Side-chain swaps in a minibinder against Streptomyces HypA

The target is hydrogenase expression protein HypA from Streptomyces.

Target sequence: MSPPPPVTTSPSAEDDAKDKDKGKEKGKPKPKDTTGTQSGGGVTVTVTATAPGNTTTVTAKPPQDTAATAVKRLAASDPSGRHICYRAYVSGRGWQKPVCDGTMAGTTGQNRPIKALNIAVHGVDGSAGNAFRHSAKPVDGRGEWQPSWTAVTGNGKNYTIGSPKKDAPNMLGFALNVGSGEICNTIRLRQRDWGGRVCSKPRPDFVFGGTLENDVWLEAVKLTV

Starting binder: MKKRKVIILNGKLERDEKNNRLTFIAKGEGDEEVTVTITFPRSTSLEKMFTAVYVAAKELLEQ

Modelled complex:
């Protein structure tokens, strides 16, 4: 059983929420992309530097599409809005493409558990979470939390709960918070209908979606902020 | 007979200086749905709170 203590006085996400990060942008994008005439999915960025008689061209591949890349596109077109994007790591399929703002991640009726969620937010002062997962040695038939919550991750940056690996434990549920606005969730467990929608205020509050039952996995989620 | 029932729990934890208040919306195998809210001292562990609300929801749904 994952230690429940991480949720003792440290309302797990809240401690994580304010300790570190707030938009520490890793990796500065190189703004030297010029032409970008794109005509499809992929884009090639060519940078040409002209020094005395020399020309150097650098070609870059587009970044992998993640919750962070999706939420940054929304933020660019709606910078004052609140957004949440997420993608599920689905058993037997790997990572899905990211979806946003109430669109379903995961699958329904295909007997495919979610093993991880990659999440990024905008306009809500960061987010943190923890996954409740299948336990190989359940206590009273219940699963277990991961050992600790994620750090609060600032707007526009990825974080992941669960483990995106073929043999990782199935997710049974999750807890999530935001720093401002609200966060809402609806979930679907295997062989069940969608649950009700529940929202929470910002940290130290959080939402929980899912179940405690060790043998019932999370198959789909919808998140909004 | 003591069959384990699947209970869907969506919920939230609300906190202030003195209290934790945990709310779950739980469903049984049919269309039964209950909402359970219990207030605990702030020092109560998440495991104890989740277990208490889960047990209460199962009891109500198995009525």
């Amino acid at each position: 059983m994952s230690p429940p203590p991480p949720v003792t006085t440290s309302p797990s996400a809240e401690d994580d929420a304010k300790d570190k990060d707030k938009g520490k942008e890793k990796g500065k994008p190189k703004p030297k992309d010029t032409t970008g005439t794109q005509s499809g999915g992929g884009v090639t960025v060519t940078v040409t530097a002209t020094a005395p008689g020399n020309t150097t061209t650098v070609t870059a591949k587009p970044p992998q599409d993640t919750a962070a890349t999706a939420v940054k596109r929304l933020a660019a077109s709606d910078p004052s809005g609140r957004h949440i994007c997420y993608r599920a790591y689905v058993s037997g399929r790997g990572w899905q493409k990211p979806v946003c703002d109430g669109t379903m991640a995961g699958t329904t009726g295909q007997n495919r558990p979610i093993k991880a969620l990659n999440i990024a937010v905008h306009g809500v002062d960061g987010s943190a979470g923890n996954a409740f997962r299948h336990s190989a040695k359940p206590v009273d038939g219940r699963g277990e939390w991961q050992p600790s919550w994620t750090a609060v991750t600032g707007n526009g940056k990825n974080y992941t709960i669960g483990s995106p690996k073929k043999d990782a434990p199935n997710m049974l549920g999750f807890a999530l918070n935001v720093g401002s606005g609200e966060i809402c969730n609806t979930i679907r467990l295997r062989q069940r209908d969608w649950g009700g929608r529940v929202c929470s205020k910002p940290r130290p509050d959080f939402v929980f979606g899912g179940t405690l039952e060790n043998d019932v996995w999370l198959e789909a989620v919808k998140l909004t902020v | 007979m003591k069959k384990r029932k699947v209970i869907i729990l969506n919920g939230k934890l609300e906190r202030d200086e003195k209290n934790n208040r945990l709310t779950f919306i739980a469903k049984g195998e049919g269309d039964e749905e209950v909402t359970v809210t219990i207030t605990f001292p702030r020092s109560t562990s998440l495991e104890k709170m989740f277990t208490a609300v889960y047990v209460a929801a199962k009891e109500l749904l198995e009525q």

All structures and outcomes here are computed predictions, and none comes from an assay.

1. Problem: Which direction does predicted affinity move with N10S, R42K and F50M? Solution: Sharply downward. Binder S10 lacks the asparagine's hydrogen bond to the backbone of target G196. In the binder's helix, M50 still meets target W145, F208 and L212 but loses F206, while position 42 makes no lasting contact either way. The binder also repositions. Losing an aromatic ring among aromatic neighbours may be costly, but the swaps cannot be judged separately.

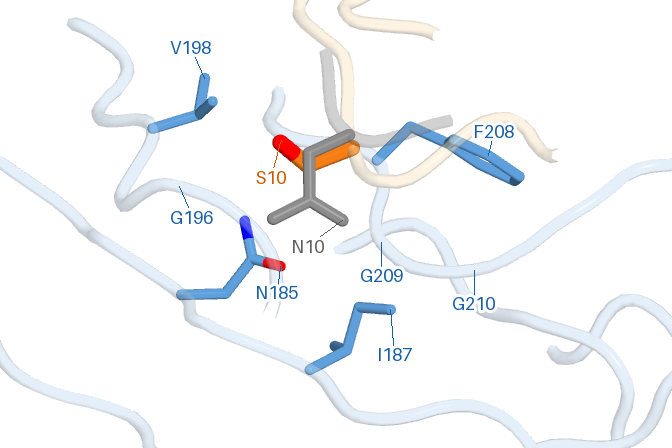
N10S near target G196 and V198, with the old side chain gray, the new one orange and target residues blue. Dashes in these pictures mark polar contacts in a single prediction; some don't hold up in repeat predictions, and the text doesn't count them.

2. Problem: How would binding shift if the binder took on G11M, K12L and Y54E? Solution: It would likely weaken greatly, and the model cannot place the binder reliably. In the starting design, strand residue G11 pairs its backbone with target F208, K12 lies against target V198 and S200, and helix residue Y54 hydrogen-bonds to target E213. Methionine might crowd the strand pairing, or glutamate might repel E213.

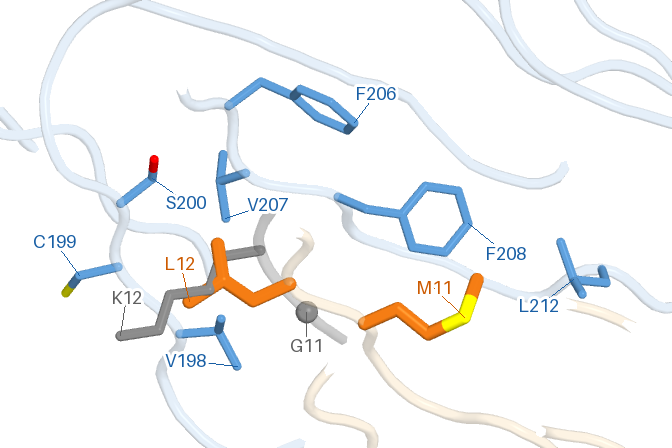
G11M and K12L beside target V198, S200 and F208.

3. Problem: Can you tell me what L13F does to predicted affinity? Solution: It raises it. This binder strand position keeps its backbone hydrogen bond and side-chain contact with target F206, and the ring now reaches target P204 too. A broader aromatic face probably covers this nonpolar patch better. L13F is carried forward into the best design so far.

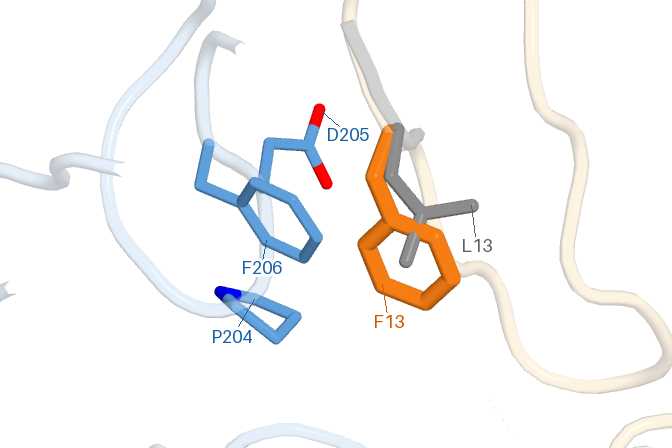
L13F beside target P204, D205 and F206.

4. Problem: Which way does predicted affinity go with G11T, E14D and K58Y? Solution: Far downward, with no dependable placement of the binder. Beforehand, binder E14 sits near the like-charged target D205, and K58 only grazes target E213. As in trial 2, the glycine paired with target F208 gains a side chain. That suggests a tight space there, though neither trial changes G11 alone.

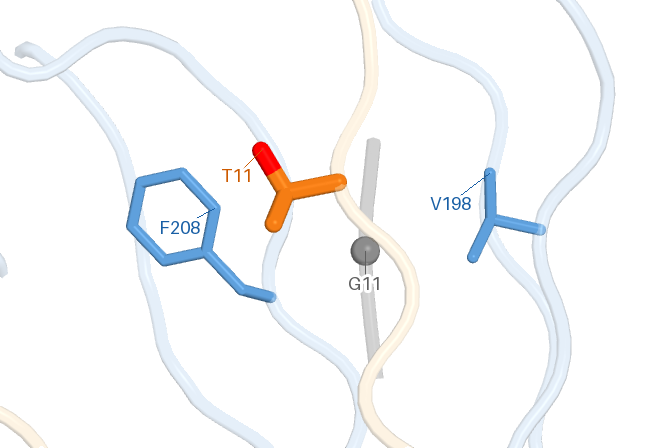
G11T beside target V198 and F208.

5. Problem: How would binding respond to F50W? Solution: It would likely weaken a great deal. Tryptophan in the binder's helix meets the same target residues as phenylalanine: W145, F206, F208 and L212. Elsewhere, binder N10 loses a hydrogen bond to target N185. The contacts hardly explain so large a drop, though the bigger ring may fit the pocket poorly.

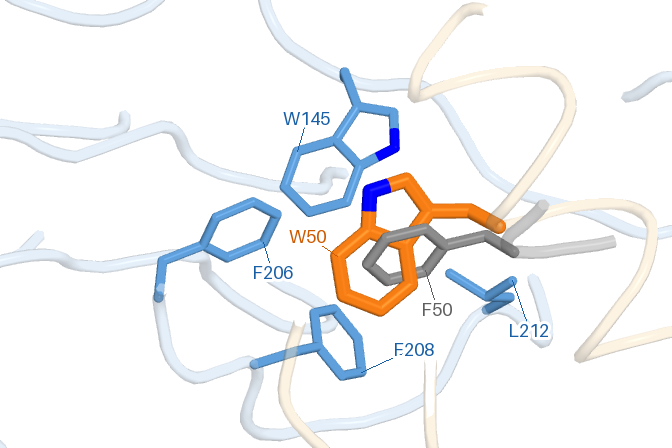
F50W among target W145, F206, F208 and L212.

6. Problem: What does I7Y do to predicted affinity? Solution: It raises it. In the binder's opening loop, I7 offers a backbone hydrogen bond to target T211. Tyrosine instead lies against target L189, R192 and V216 and hydrogen-bonds to R192, while binder I8 gains contact with target F208. A ring with a polar tip seems to suit this mixed surface, despite small losses elsewhere. I7Y is carried forward.

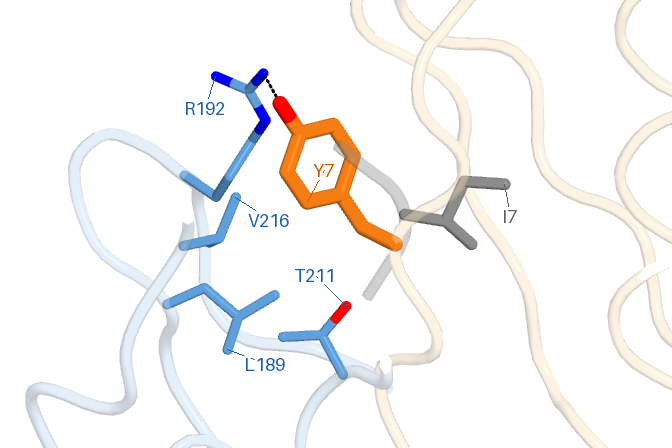
I7Y near target L189, R192, T211 and V216.

7. Problem: Which direction does predicted affinity move with F50I? Solution: Steeply downward. Binder I50 retains target W145 and L212 but no longer reaches F206 or F208. Binder F24 picks up contact with F208, apparently without making up the loss. Isoleucine is hydrophobic, but probably too short to span this aromatic pocket.

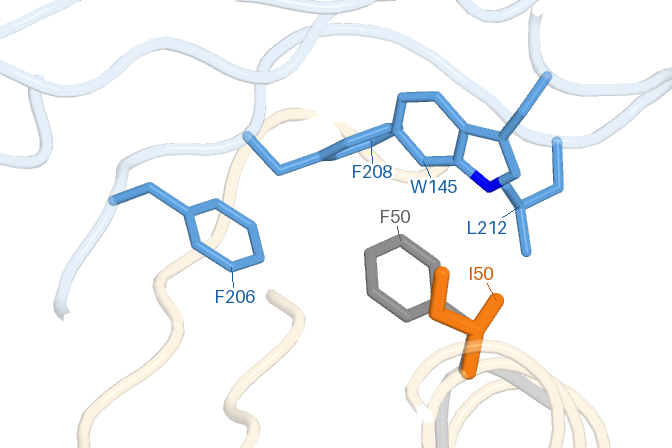
F50I among target W145, F206, F208 and L212.

8. Problem: How would binding shift if the binder took on E29Q? Solution: It would probably not shift. E29, on the binder's second strand, only brushes target R192, and glutamine has no persistent partner. The charge appears to contribute little at this fringe of the interface. The swap is not kept.

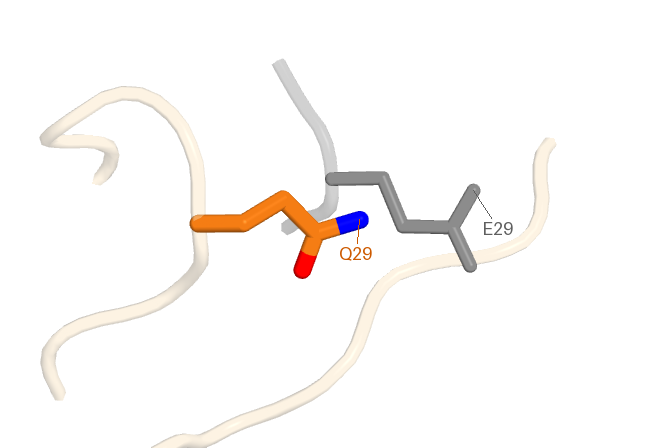
E29Q with the old binder laid onto the new pose and no target residue near enough to draw.

9. Problem: Can you tell me what Y7L, F13L and E14S do to predicted affinity? Solution: They lower it greatly. Binder L7 trades the tyrosine's contacts with target L189, R192 and V216 for a backbone bond to T211. L13 still holds target F206, and S14 replaces a like-charge pairing with a hydrogen bond to target D205. The binder also settles differently. Removing the rings that helped in trials 3 and 6 plausibly outweighs any benefit from serine.

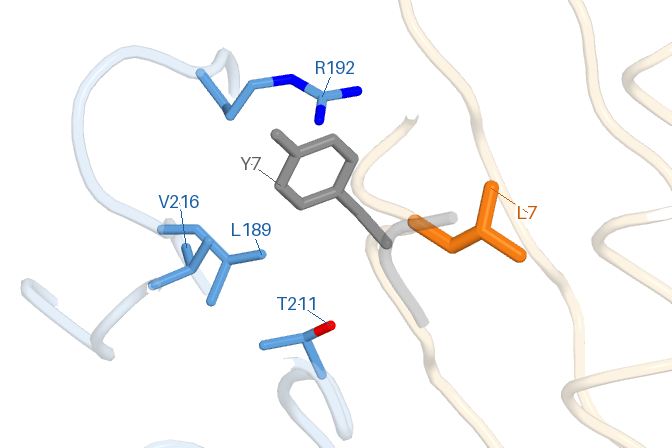
Y7L near target L189, R192, T211 and V216.

10. Problem: Which way does predicted affinity go with Y7Q, I25A and F50K? Solution: Far downward, and the binder's position becomes uncertain. The swaps remove the binder's ring beside target R192, shorten a strand residue resting on target V198, and put a charge where F50 meets the target's aromatic pocket. Burying lysine is probably costly, but any of these could contribute.

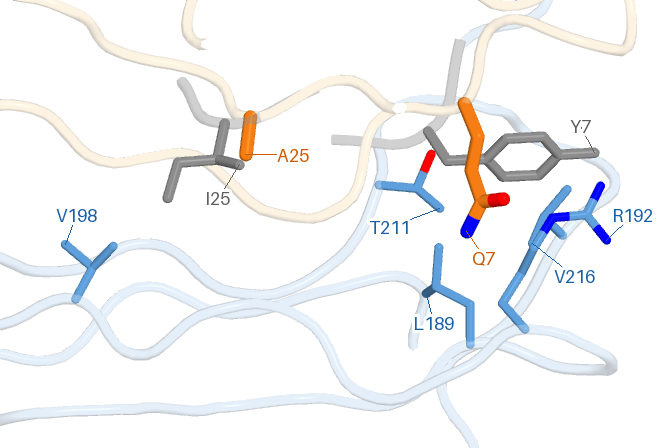
Y7Q and I25A near target L189, R192 and V198, with the variant laid onto the earlier design's pose.

11. Problem: How would binding respond to L46W? Solution: It would likely weaken. This binder helix position touches target F206 with either side chain, so the added bulk brings no new steady partner. The contacts leave the decline unexplained.

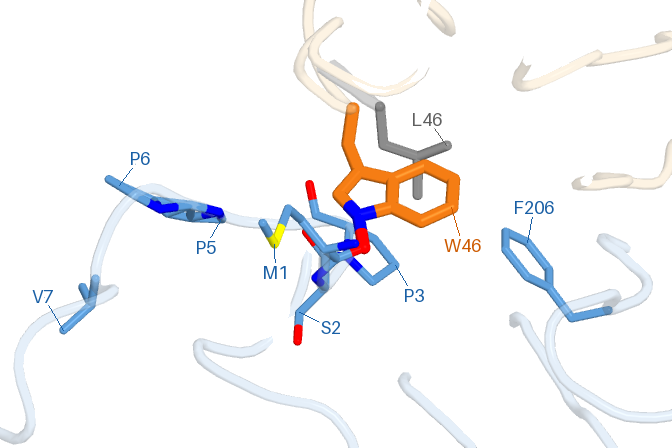
L46W with target F206 and residues from the start of the target chain.

12. Problem: What does F50L do to predicted affinity? Solution: It lowers it sharply. Like isoleucine, leucine keeps target W145 and L212 but loses F206 and F208. Binder Y7 also loses its hydrogen bond to target R192, and new contacts, such as binder T51 with target R142, do not appear to compensate. The pocket seems to need phenylalanine's reach and flat shape.

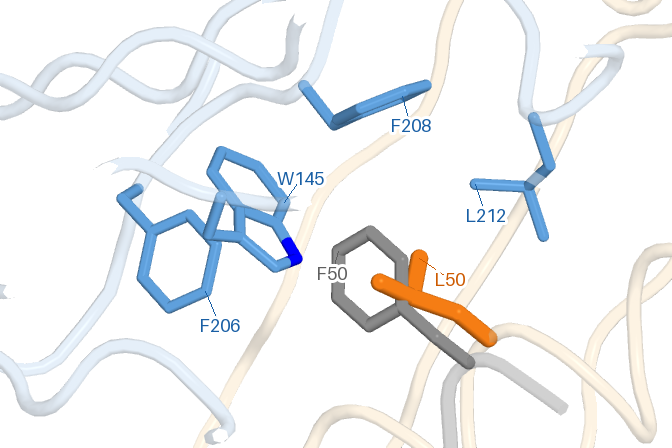
F50L among target W145, F206, F208 and L212.

13. Problem: Which direction does predicted affinity move with I8D, N10S and Y54M? Solution: Upward. Binder D8 gives up isoleucine's contacts with target F208 and T211, while S10 hydrogen-bonds to the backbone of target G210 in place of G196. M54 loses the bond to target E213 but nestles against W145, F208 and L212. As the binder repositions, its Y7 exchanges the hydrogen bond to target R192 for a backbone bond to T211. Fuller coverage of the nonpolar patch may explain the gain, but no swap is isolated, and N10S also appears in the weaker design of trial 1. All three are carried forward.

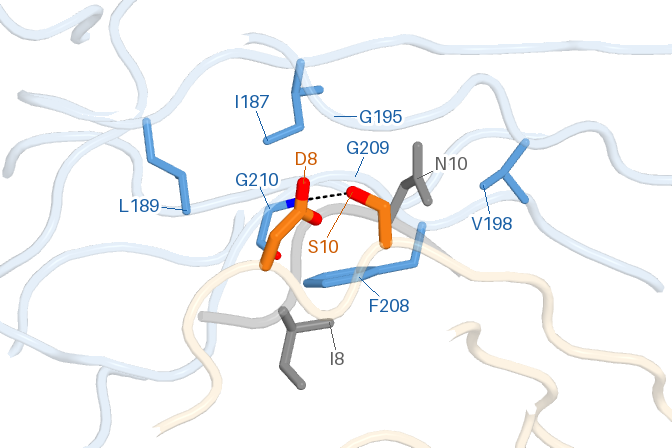
I8D and N10S near target I187, L189, V198 and G210.

14. Problem: How would binding shift if the binder took on S10M, E47L and K58H? Solution: It would probably stay about level. Binder M10 loses the bond to target G210 but spreads over N185, I187 and their neighbours. L47 trades a hydrogen bond to target W149 for nonpolar contact with P147 and W149. H58 gives up a salt bridge to target E213 and touches L212. Gains and losses may cancel, and none of the swaps is kept.

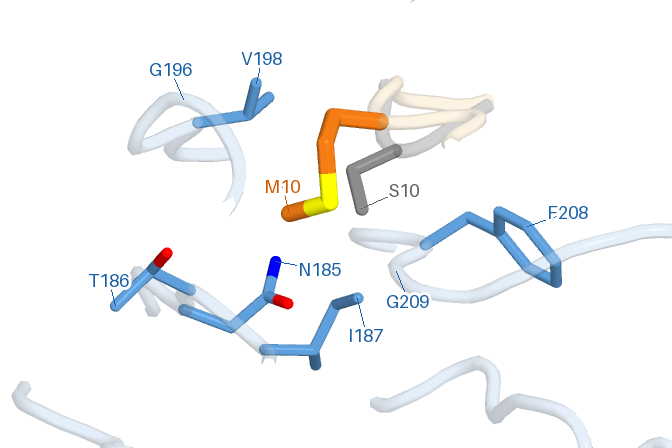
S10M near target N185, T186, I187 and G209.

15. Problem: Can you tell me what F13M does to predicted affinity? Solution: It lowers it greatly. In the best design so far, binder F13 touches both F206 and F208 of the target. Methionine keeps the backbone pairing and contact with F206 but loses F208. The binder moves, and its K5 salt bridge to target E213 disappears. Together with trial 3, this suggests that a rigid ring seats the strand better than an aliphatic chain.

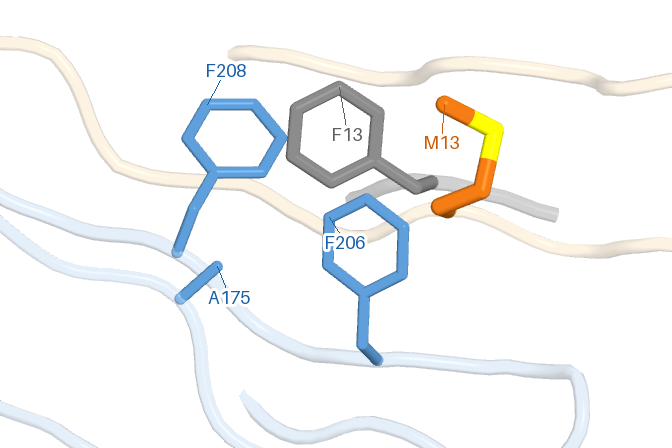
F13M near target A175, F206 and F208.

16. Problem: Which way does predicted affinity go with D8K? Solution: Nowhere much; it stays put. Binder D8 only skims the target, whereas lysine lies along target I187, L189 and G195 and hydrogen-bonds to the backbone of D193. Meanwhile, binder S10 loses its bond to target G210, and binder L46 leaves target F206. This loop position seems to tolerate either charge. D8 stays.

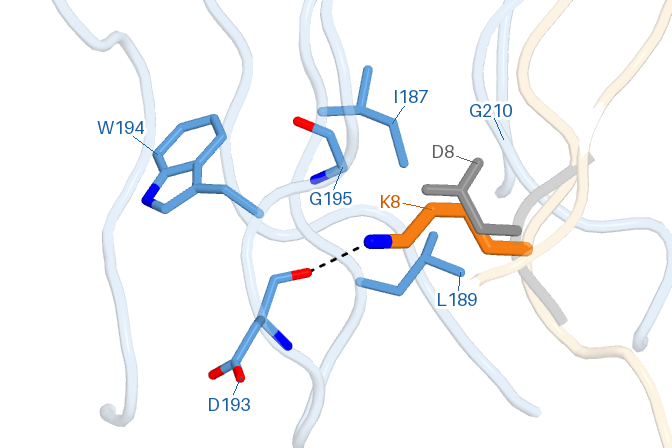
D8K near target I187, L189, D193 and G195.

17. Problem: How would binding respond to F50W in the present design? Solution: It would likely weaken greatly, and the model finds no trustworthy arrangement. Binder F50 now sits among target W145, W149, A175 and F206. Even with these altered surroundings, the larger ring appears not to fit, echoing trial 5.

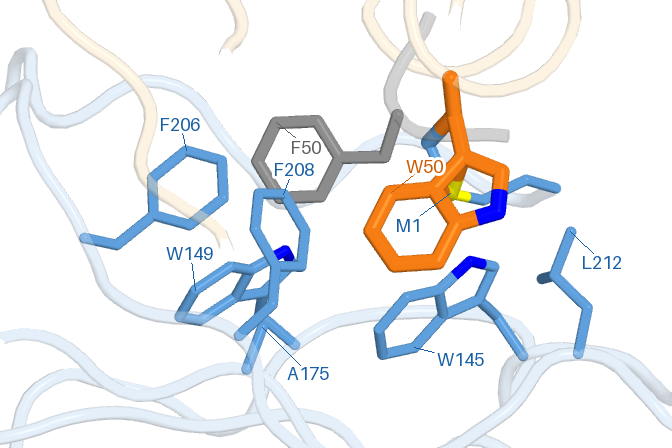
F50W among target W145, W149, A175 and F206.

The best design overall comes from trial 13 and carries I7Y, I8D, N10S, L13F and Y54M. It is predicted to bind far better than the starting binder, with a confidently modelled interface.

Final binder: MKKRKVYDLSGKFERDEKNNRLTFIAKGEGDEEVTVTITFPRSTSLEKMFTAVMVAAKELLEQ

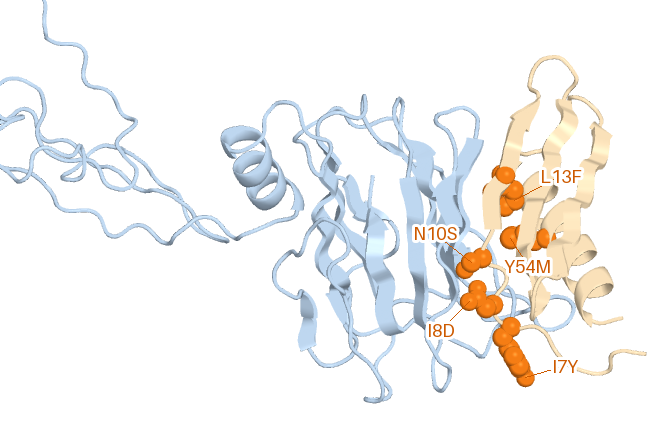
The final complex, with the target pale blue, the binder pale orange and side chains that differ from the start as orange spheres.

What does this target want from a binder? The predictions favor a backbone that pairs with its strand, through binder L9, G11, F13 and R15 against target G210, F208, F206 and D205. Glycine is the cautious choice at binder position 11, although its replacements come only alongside other swaps.

They also favor well-fitted rings on the binder: phenylalanine at 13 against target F206 and F208, phenylalanine at 50 in the pocket around target W145 and F206, and tyrosine at 7 beside target R192 and V216. Leucine at 46 and methionine at 54 complete the nonpolar face, though the methionine is never tested alone. Binder K5 and K58 form salt bridges with target E213, while binder positions 8 and 29 appear tolerant.

The predictions argue against trading those rings for aliphatic side chains, adding tryptophan at 46 or 50, and, less certainly, placing a charge in the aromatic pocket. Extra contacts alone do not ensure a predicted gain, and fit appears to matter more than bulk.